# Mutating a nanobody against a DUF1652 domain-containing protein

The target is a DUF1652 domain-containing protein from Pseudomonadaceae: MKRSEHLTVTDIETVLNNSMRSVRSKCRVEADRTLTVQLNYQDEDFTVVGISRDQYRDVQSLRQLGRHLLEEIEATIIMSAMRNNTSLRAKAQAH

The starting binder is a nanobody (VHH), with both chains numbered sequentially: DVQLQASGGGSVQAGGSLRLSCVASQNISSFSSVGWYRQVPGSQRERVALISNGIRFYAGSVEGRFTISRDNAKNSIYLQMNNLKPEDSAVYYCRARGSSTYWGQGTQVTVSS

Predicted complex (target, then binder):
Amino acid sequence: MKRSEHLTVTDIETVLNNSMRSVRSKCRVEADRTLTVQLNYQDEDFTVVGISRDQYRDVQSLRQLGRHLLEEIEATIIMSAMRNNTSLRAKAQAH
Amino acid sequence: DVQLQASGGGSVQAGGSLRLSCVASQNISSFSSVGWYRQVPGSQRERVALISNGIRFYAGSVEGRFTISRDNAKNSIYLQMNNLKPEDSAVYYCRARGSSTYWGQGTQVTVSS
Repeated sequence: MKRSEHLTVTDIETVLNNSMRSVRSKCRVEADRTLTVQLNYQDEDFTVVGISRDQYRDVQSLRQLGRHLLEEIEATIIMSAMRNNTSLRAKAQAH
Repeated sequence: DVQLQASGGGSVQAGGSLRLSCVASQNISSFSSVGWYRQVPGSQRERVALISNGIRFYAGSVEGRFTISRDNAKNSIYLQMNNLKPEDSAVYYCRARGSSTYWGQGTQVTVSS
């Protein structure tokens, strides 16, 4: 029901954890009604703040949020792997 | 072609504050992601703080101490850094990402114990 579509913090965490494999999330709703998400991935911590109610009010919005957060986390992981390979390639190119 | 000009680095004692600025040559509202990265020699460049689709993202090591903001009217991105620690010492780079990714030249931050 639309009137009872009030996701608890636990509900939000469940949807985000299902949307972001290998990422653990812990959430809190701030006094200004924004959501804060603390993410842990492979011993790296990230904090995301300023998430508006439109972005976490329902499951569809949360799935979209999860995809956006995962994209930013994965960009960091890909950059780390590319750094190792880029360093080797730069040496080979320089001859 | 987008140019990003970073400034505001310097030397401070631990516990001090600095504010980094990055001015873009084009309208920054056209980028889906803007932010700050940092790098120490011999290490990978790491994400410090960014604004992505209106959401602010912080590395856990800087959360509560650093605040990212932007001013679209001034084409500027800011990083307010408070309670600085020696481990915050690095070259800080601003970055803007849309269909392409652009980097600033970096600004050195040095924090003494």

Every structure and binding outcome described here is a computational prediction, not a measurement.

## CDR2 between the target's strand and helix

The first round makes F57T in the binder's CDR2. F57 lies against V48 on a target strand and L69 and E72 on a target helix. The variant is predicted to underperform the starting design, which remains the baseline. It cannot be placed reliably on the target; threonine is probably too small and polar to bridge strand and helix.

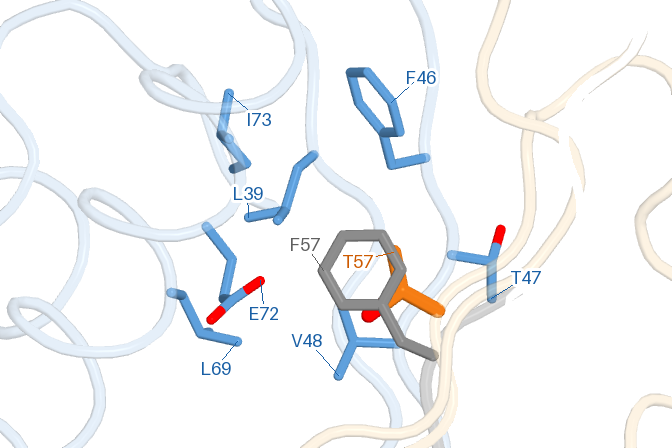
F57T near target V48, L69 and E72, with the old side chain gray, the new one orange and target residues blue. Each close-up shows one of several predicted models, with close polar atoms joined by dashes; the text follows the consensus of the predictions, so the two can differ.

Next come L50S and Y58D, also in CDR2. L50 touches target E72, while Y58 pairs its backbone with target T47 and rests against V49. Given both mutations, the variant is expected to fall far short of the baseline. No dependable pose emerges. Aspartate would cover the hydrophobic V49 poorly, but the two effects cannot be separated.

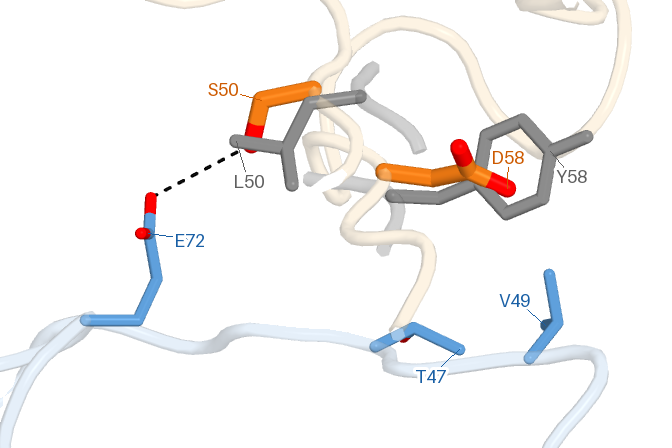
Y58D and L50S with target T47, V49 and E72.

The following round pairs Y58N with S52R, replacing a CDR2 serine that hydrogen-bonds to target E72. The resulting interface is plausibly much less stable, and the pose is uncertain. Arginine might seem a natural partner for glutamate, but it may not fit in serine's space, and the tyrosine ring over target V49 is gone again.

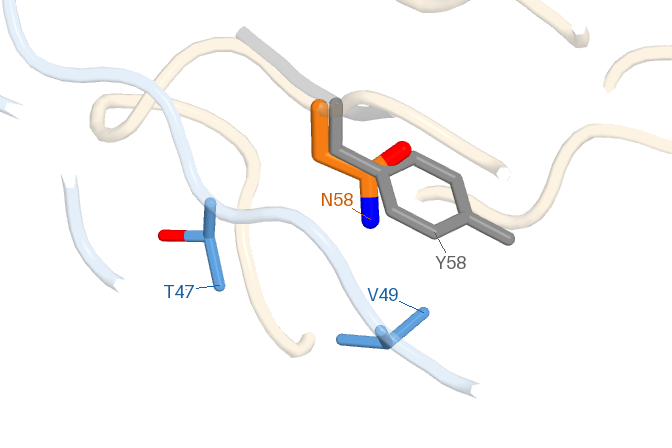
Y58N with target T47 and V49.

I55E alters a CDR2 isoleucine that leans on target V48. Applied to the baseline, it disfavors predicted binding and leaves the binder without a trustworthy placement. The likely cost is pushing a charge, which needs water or a polar partner, against a hydrophobic surface.

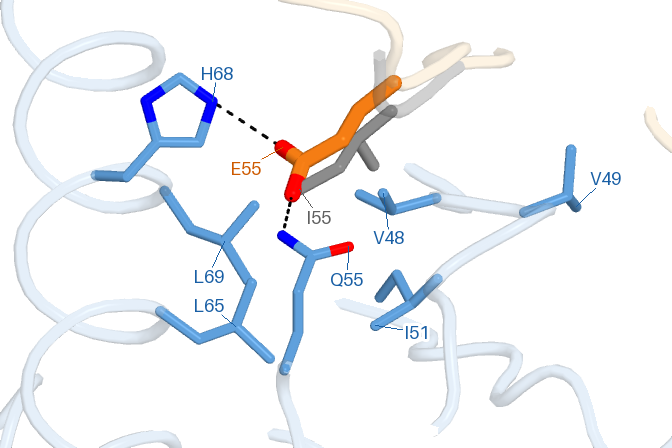
I55E near target V48, I51 and Q55.

## The base of CDR3

R95W changes a binder arginine that has no consistent contact with the target. With this mutation, predicted binding is far better, and the variant becomes the baseline. W95 lies against target M79, while binder I55 loses its contact with V48. A broad ring suits methionine's flexible, nonpolar side chain, which may explain the gain, although removing the arginine's charge could also help.

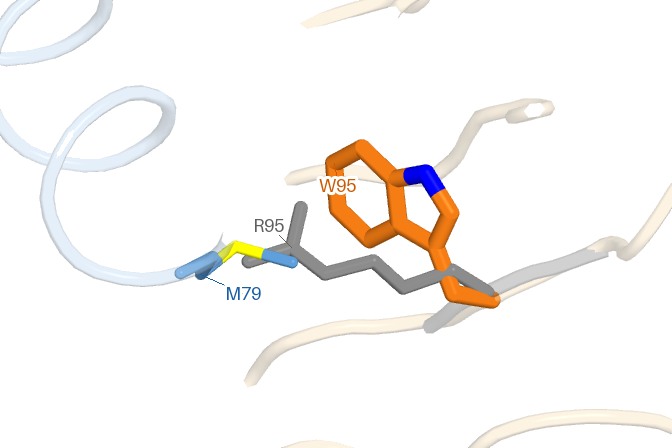
R95W beside target M79, with the old binder laid onto the new pose.

## CDR2 and its neighbors along the strand

This round combines S52Y, I55S and F57V. In the baseline, S52 hydrogen-bonds to target H68 and E72, I55 sits against target I51 and Q55, and F57 spans V48, L69 and E72. The calculations indicate that the combination disfavors complex formation. Y52 touches H68 and E72 without the hydrogen bonds, S55 only grazes the target, and V57 contacts F46 and V48 but lets go of the helix. Any of these losses could matter.

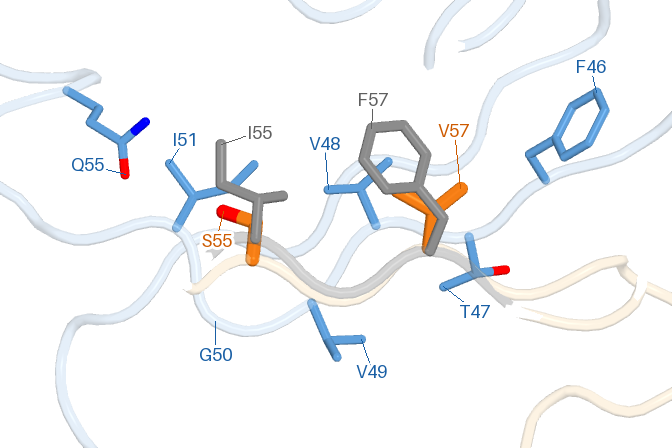
F57V and I55S near target F46, V48, I51 and Q55.

R56M and F57I are tried together. R56 pairs its backbone with target V49 and lies against that residue, while F57 still reaches V48, L69 and E72. This binder is predicted to outperform the baseline, so both mutations carry forward. M56 keeps arginine's contacts, and I57 touches F46, V48 and E72, although binder W95 loses its hold on M79. An uncharged methionine may suit V49 better, and isoleucine keeps position 57 hydrophobic, but neither can claim the credit alone.

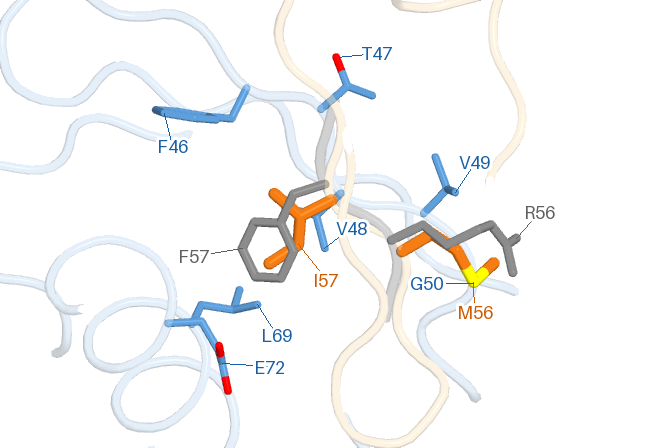
F57I and R56M with target F46, V48, V49 and E72.

Next are I57H, Y58R and, in CDR3, T101A. I57 contacts target F46, V48 and E72, Y58 lies along T47 and V49, and T101 just brushes target A94. The variant is expected to bind far more weakly than the baseline, and its pose is unresolved. Putting more polar side chains on the strand's hydrophobic residues is a plausible cause, though T101A may contribute.

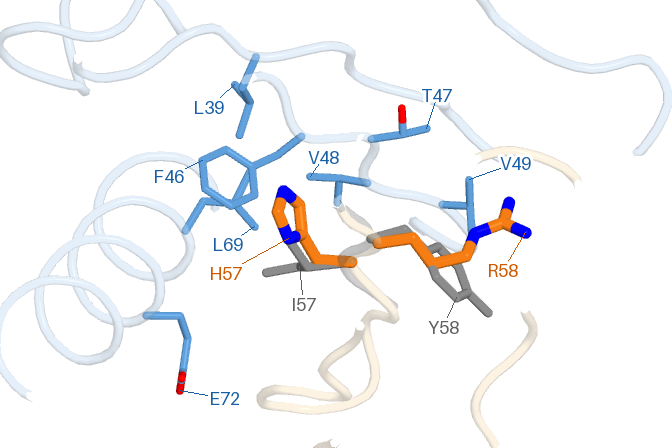
I57H and Y58R near target F46, V48 and V49, with the variant laid onto the earlier design's pose.

S52N and I55A replace the serine bonded to target H68 and E72 and the isoleucine against I51 and Q55. The modelled interface is much less stable. N52 keeps the bond to E72 but not to H68, and A55 merely skims the target from V48 to I51. A lone methyl group probably leaves space unfilled, and the missing hydrogen bond may add to the cost.

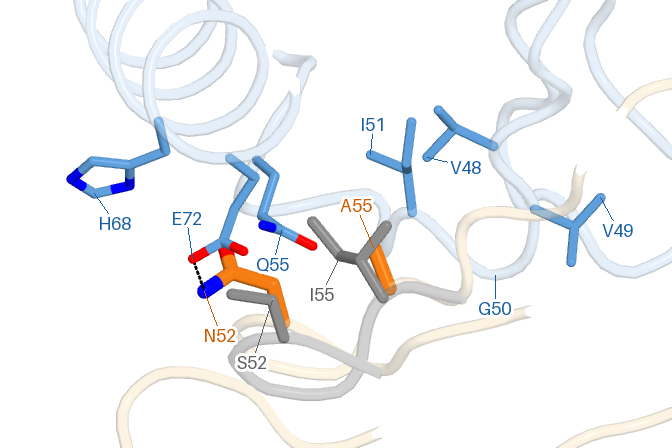
I55A and S52N with target I51, Q55, H68 and E72.

## The helix face around target E72

This round makes L50S, I57Y and G98D. L50 now only grazes target E72 and T76, I57 touches F46, V48 and E72, and G98 in CDR3 has no lasting contact. Together the mutations favor predicted binding, and all three enter the baseline.

S50 hydrogen-bonds to target E72, and Y57 reaches across V48, L69, E72 and I73, while D98 still makes no steady contact. In the binder's framework, R45 gains target S80 and R47 bonds to the backbone of D45, and W95 in CDR3 gains T76. Binder Y37 loses M79, and S52 loses its bond to E72. A hydroxyl for the glutamate and a ring spanning strand and helix are plausible benefits, though neither is isolated. Since L50S is tolerated here, Y58D looks the likelier culprit in their earlier pairing.

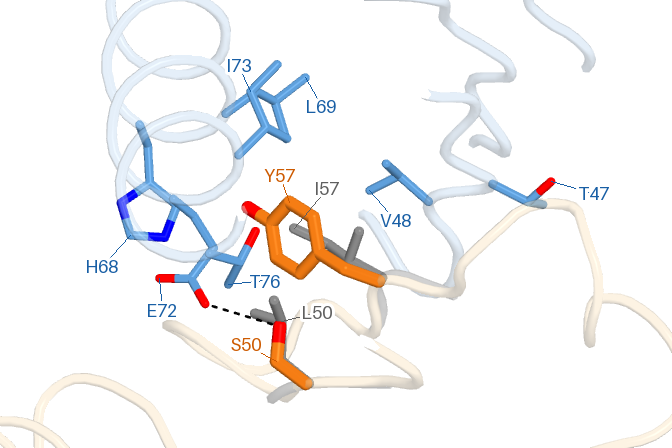
I57Y and L50S with target V48, L69, E72 and I73.

## The strand edge and the loop at target I51

I55G removes the binder side chain resting on target I51 and Q55. Binding is predicted to be far poorer. G55 makes only faint contact, and the pose shifts. Binder R47 gains a hydrogen bond to T76 and N53 a backbone bond to Q55, but S33 loses its bond to E72, R45 leaves S80, and R47 gives up a salt bridge with E44. The isoleucine seems to help seat the whole binder, and glycine's flexibility may also loosen CDR2.

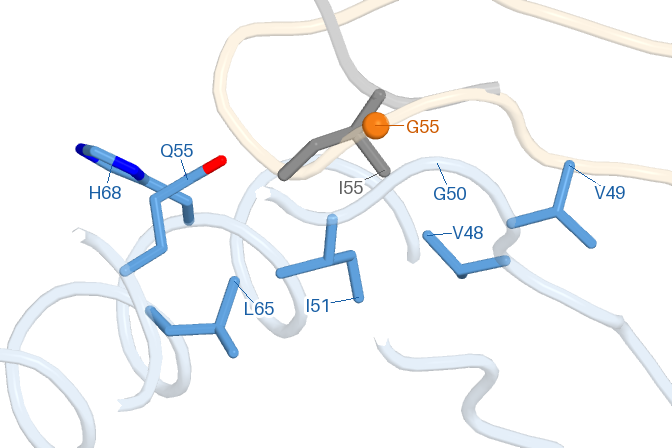
I55G near target V48, V49, I51 and Q55.

I55L, M56R and Y57F come next. I55 touches target I51 and Q55, M56 pairs with V49, and Y57 spans V48, L69, E72 and I73. The calculations indicate that this set strongly disfavors complex formation. L55 trades Q55 for V48, R56 keeps the V49 contacts, and F57 no longer reaches I73. Binder S52 regains its bond to E72, but the contacts of R45 with S80, R47 with D45 and W95 with T76 disappear. Small differences in shape may add up, although the blame cannot be divided.

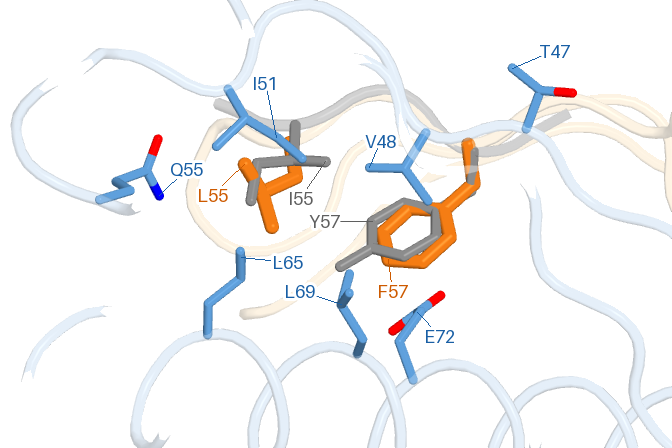
Y57F and I55L with target V48, I51, L69 and E72.

Y58S changes only the tyrosine that pairs with target T47 and covers V49. The variant is predicted to underperform the baseline. S58 preserves the backbone bond but loses V49. Farther off, binder Y37 gains contacts with T76, M79 and S80, while R45 loses S80. Because the backbone pairing survives, the ring itself appears to matter, consistent with the earlier replacements at 58.

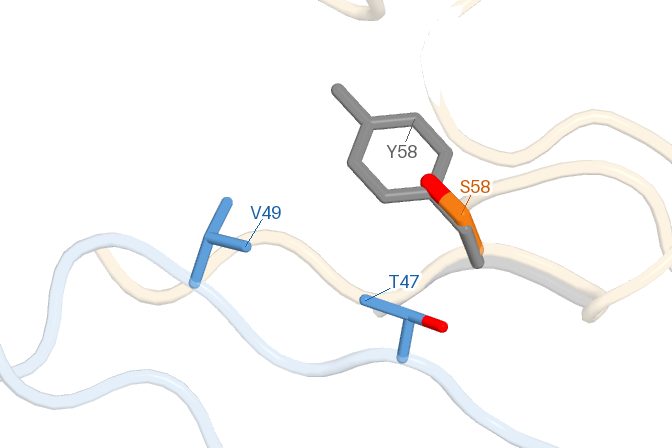
Y58S with target T47 and V49.

I55V and Y58A are combined with R97N in CDR3. The old residues provide contact with target I51 and Q55, the hold on T47 and V49, and a salt bridge to E72, respectively. This variant is expected to fall well below the baseline in binding. No reliable pose is found, perhaps because hydrophobic cover and a complementary charge are removed together.

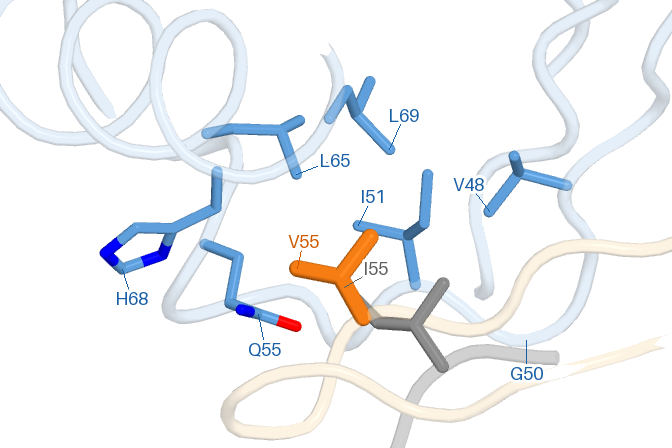
I55V near target V48, I51 and Q55.

Y58R returns, now with S33T in CDR1. Y58 lies along target T47 and V49, and S33 hydrogen-bonds to E72. The interface is plausibly far less stable, with no convincing placement of the binder. Threonine keeps a hydroxyl, so the lost ring is the more obvious suspect, but the added methyl could also crowd the site at E72.

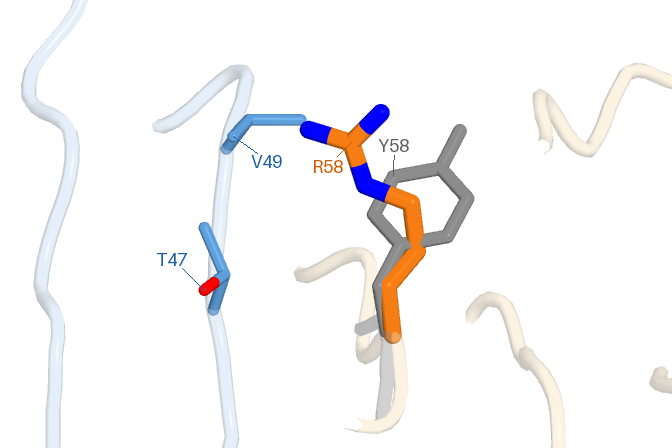
Y58R near target T47 and V49, with the variant laid onto the earlier design's pose.

N53T, I55V and M56I all fall in CDR2. N53 lightly touches target Q55 and H68, I55 meets I51 and Q55, and M56 pairs with V49. Applied to the baseline, they strongly disfavor predicted binding. T53 brushes only H68, V55 contacts V48 and I51 but not Q55, and I56 keeps the V49 contacts. The pose shifts: binder Y37 gains M79, R45 swaps its packing against S80 for a backbone hydrogen bond, and R47 bonds to T76 instead of E44 and D45. The shorter valine, or branching close to the backbone at 53 and 56, may seat the loop differently.

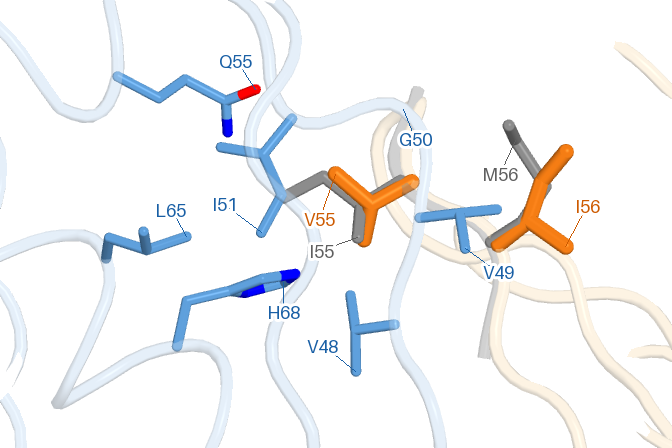
I55V and M56I with target V48, V49, I51 and Q55.

## CDR3 beside target M79

T101D replaces a binder threonine that now rests against target M79. With this mutation, binding is likely to be far poorer. D101 hardly reaches M79 and the pose moves, costing the contacts of binder S33 with E72, R45 with S80 and R47 with D45. A carboxylate is probably a poor neighbor for methionine, whereas threonine offers it a methyl group.

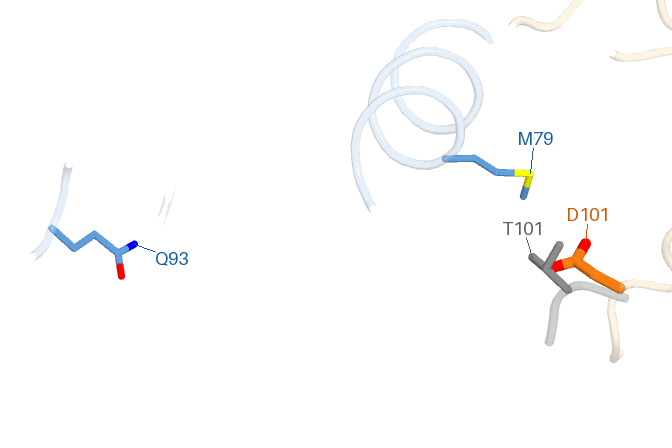
T101D with target M79 and Q93.

## What the target wants from a binder

The best design carries L50S, R56M, F57Y, R95W and G98D. It has a confidently modelled interface and is predicted to bind far better than the starting nanobody.

Its sequence is: DVQLQASGGGSVQAGGSLRLSCVASQNISSFSSVGWYRQVPGSQRERVASISNGIMYYAGSVEGRFTISRDNAKNSIYLQMNNLKPEDSAVYYCWARDSSTYWGQGTQVTVSS

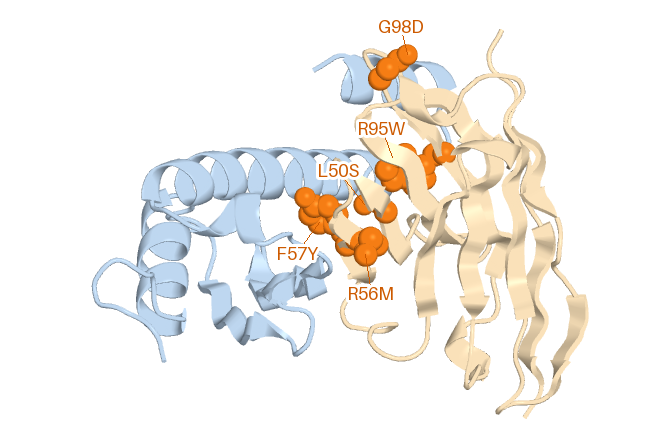
The final complex, with the target pale blue, the binder pale orange and side chains that differ from the start as orange spheres.

Along the target's strand, the predictions favor backbone pairing, from binder M56 to V49, Y58 to T47 and G60 to D45, backed by substantial nonpolar surface. They favor isoleucine at 55 against target I51 and Q55, and tyrosine at 58 over V49; every variant replacing either fares worse. At 57 they favor a large, mostly hydrophobic side chain, with tyrosine reaching target V48, L69 and I73. That choice and methionine at 56 are supported only in combination.

Target E72 is best served in these models by small hydroxyls at binder 33 and 50 and the charge of R97, with serine kept at 52. Around target T76 and M79, the predictions favor nonpolar cover from binder W95, T101 and W103, with R95W the clearest single gain. Framework R45 and R47 add polar contacts but are never mutated, and D98 has no evident role.

The predictions disfavor charge or lost bulk at binder 55 and 58, a small polar residue at 57, and an acidic side chain beside target M79.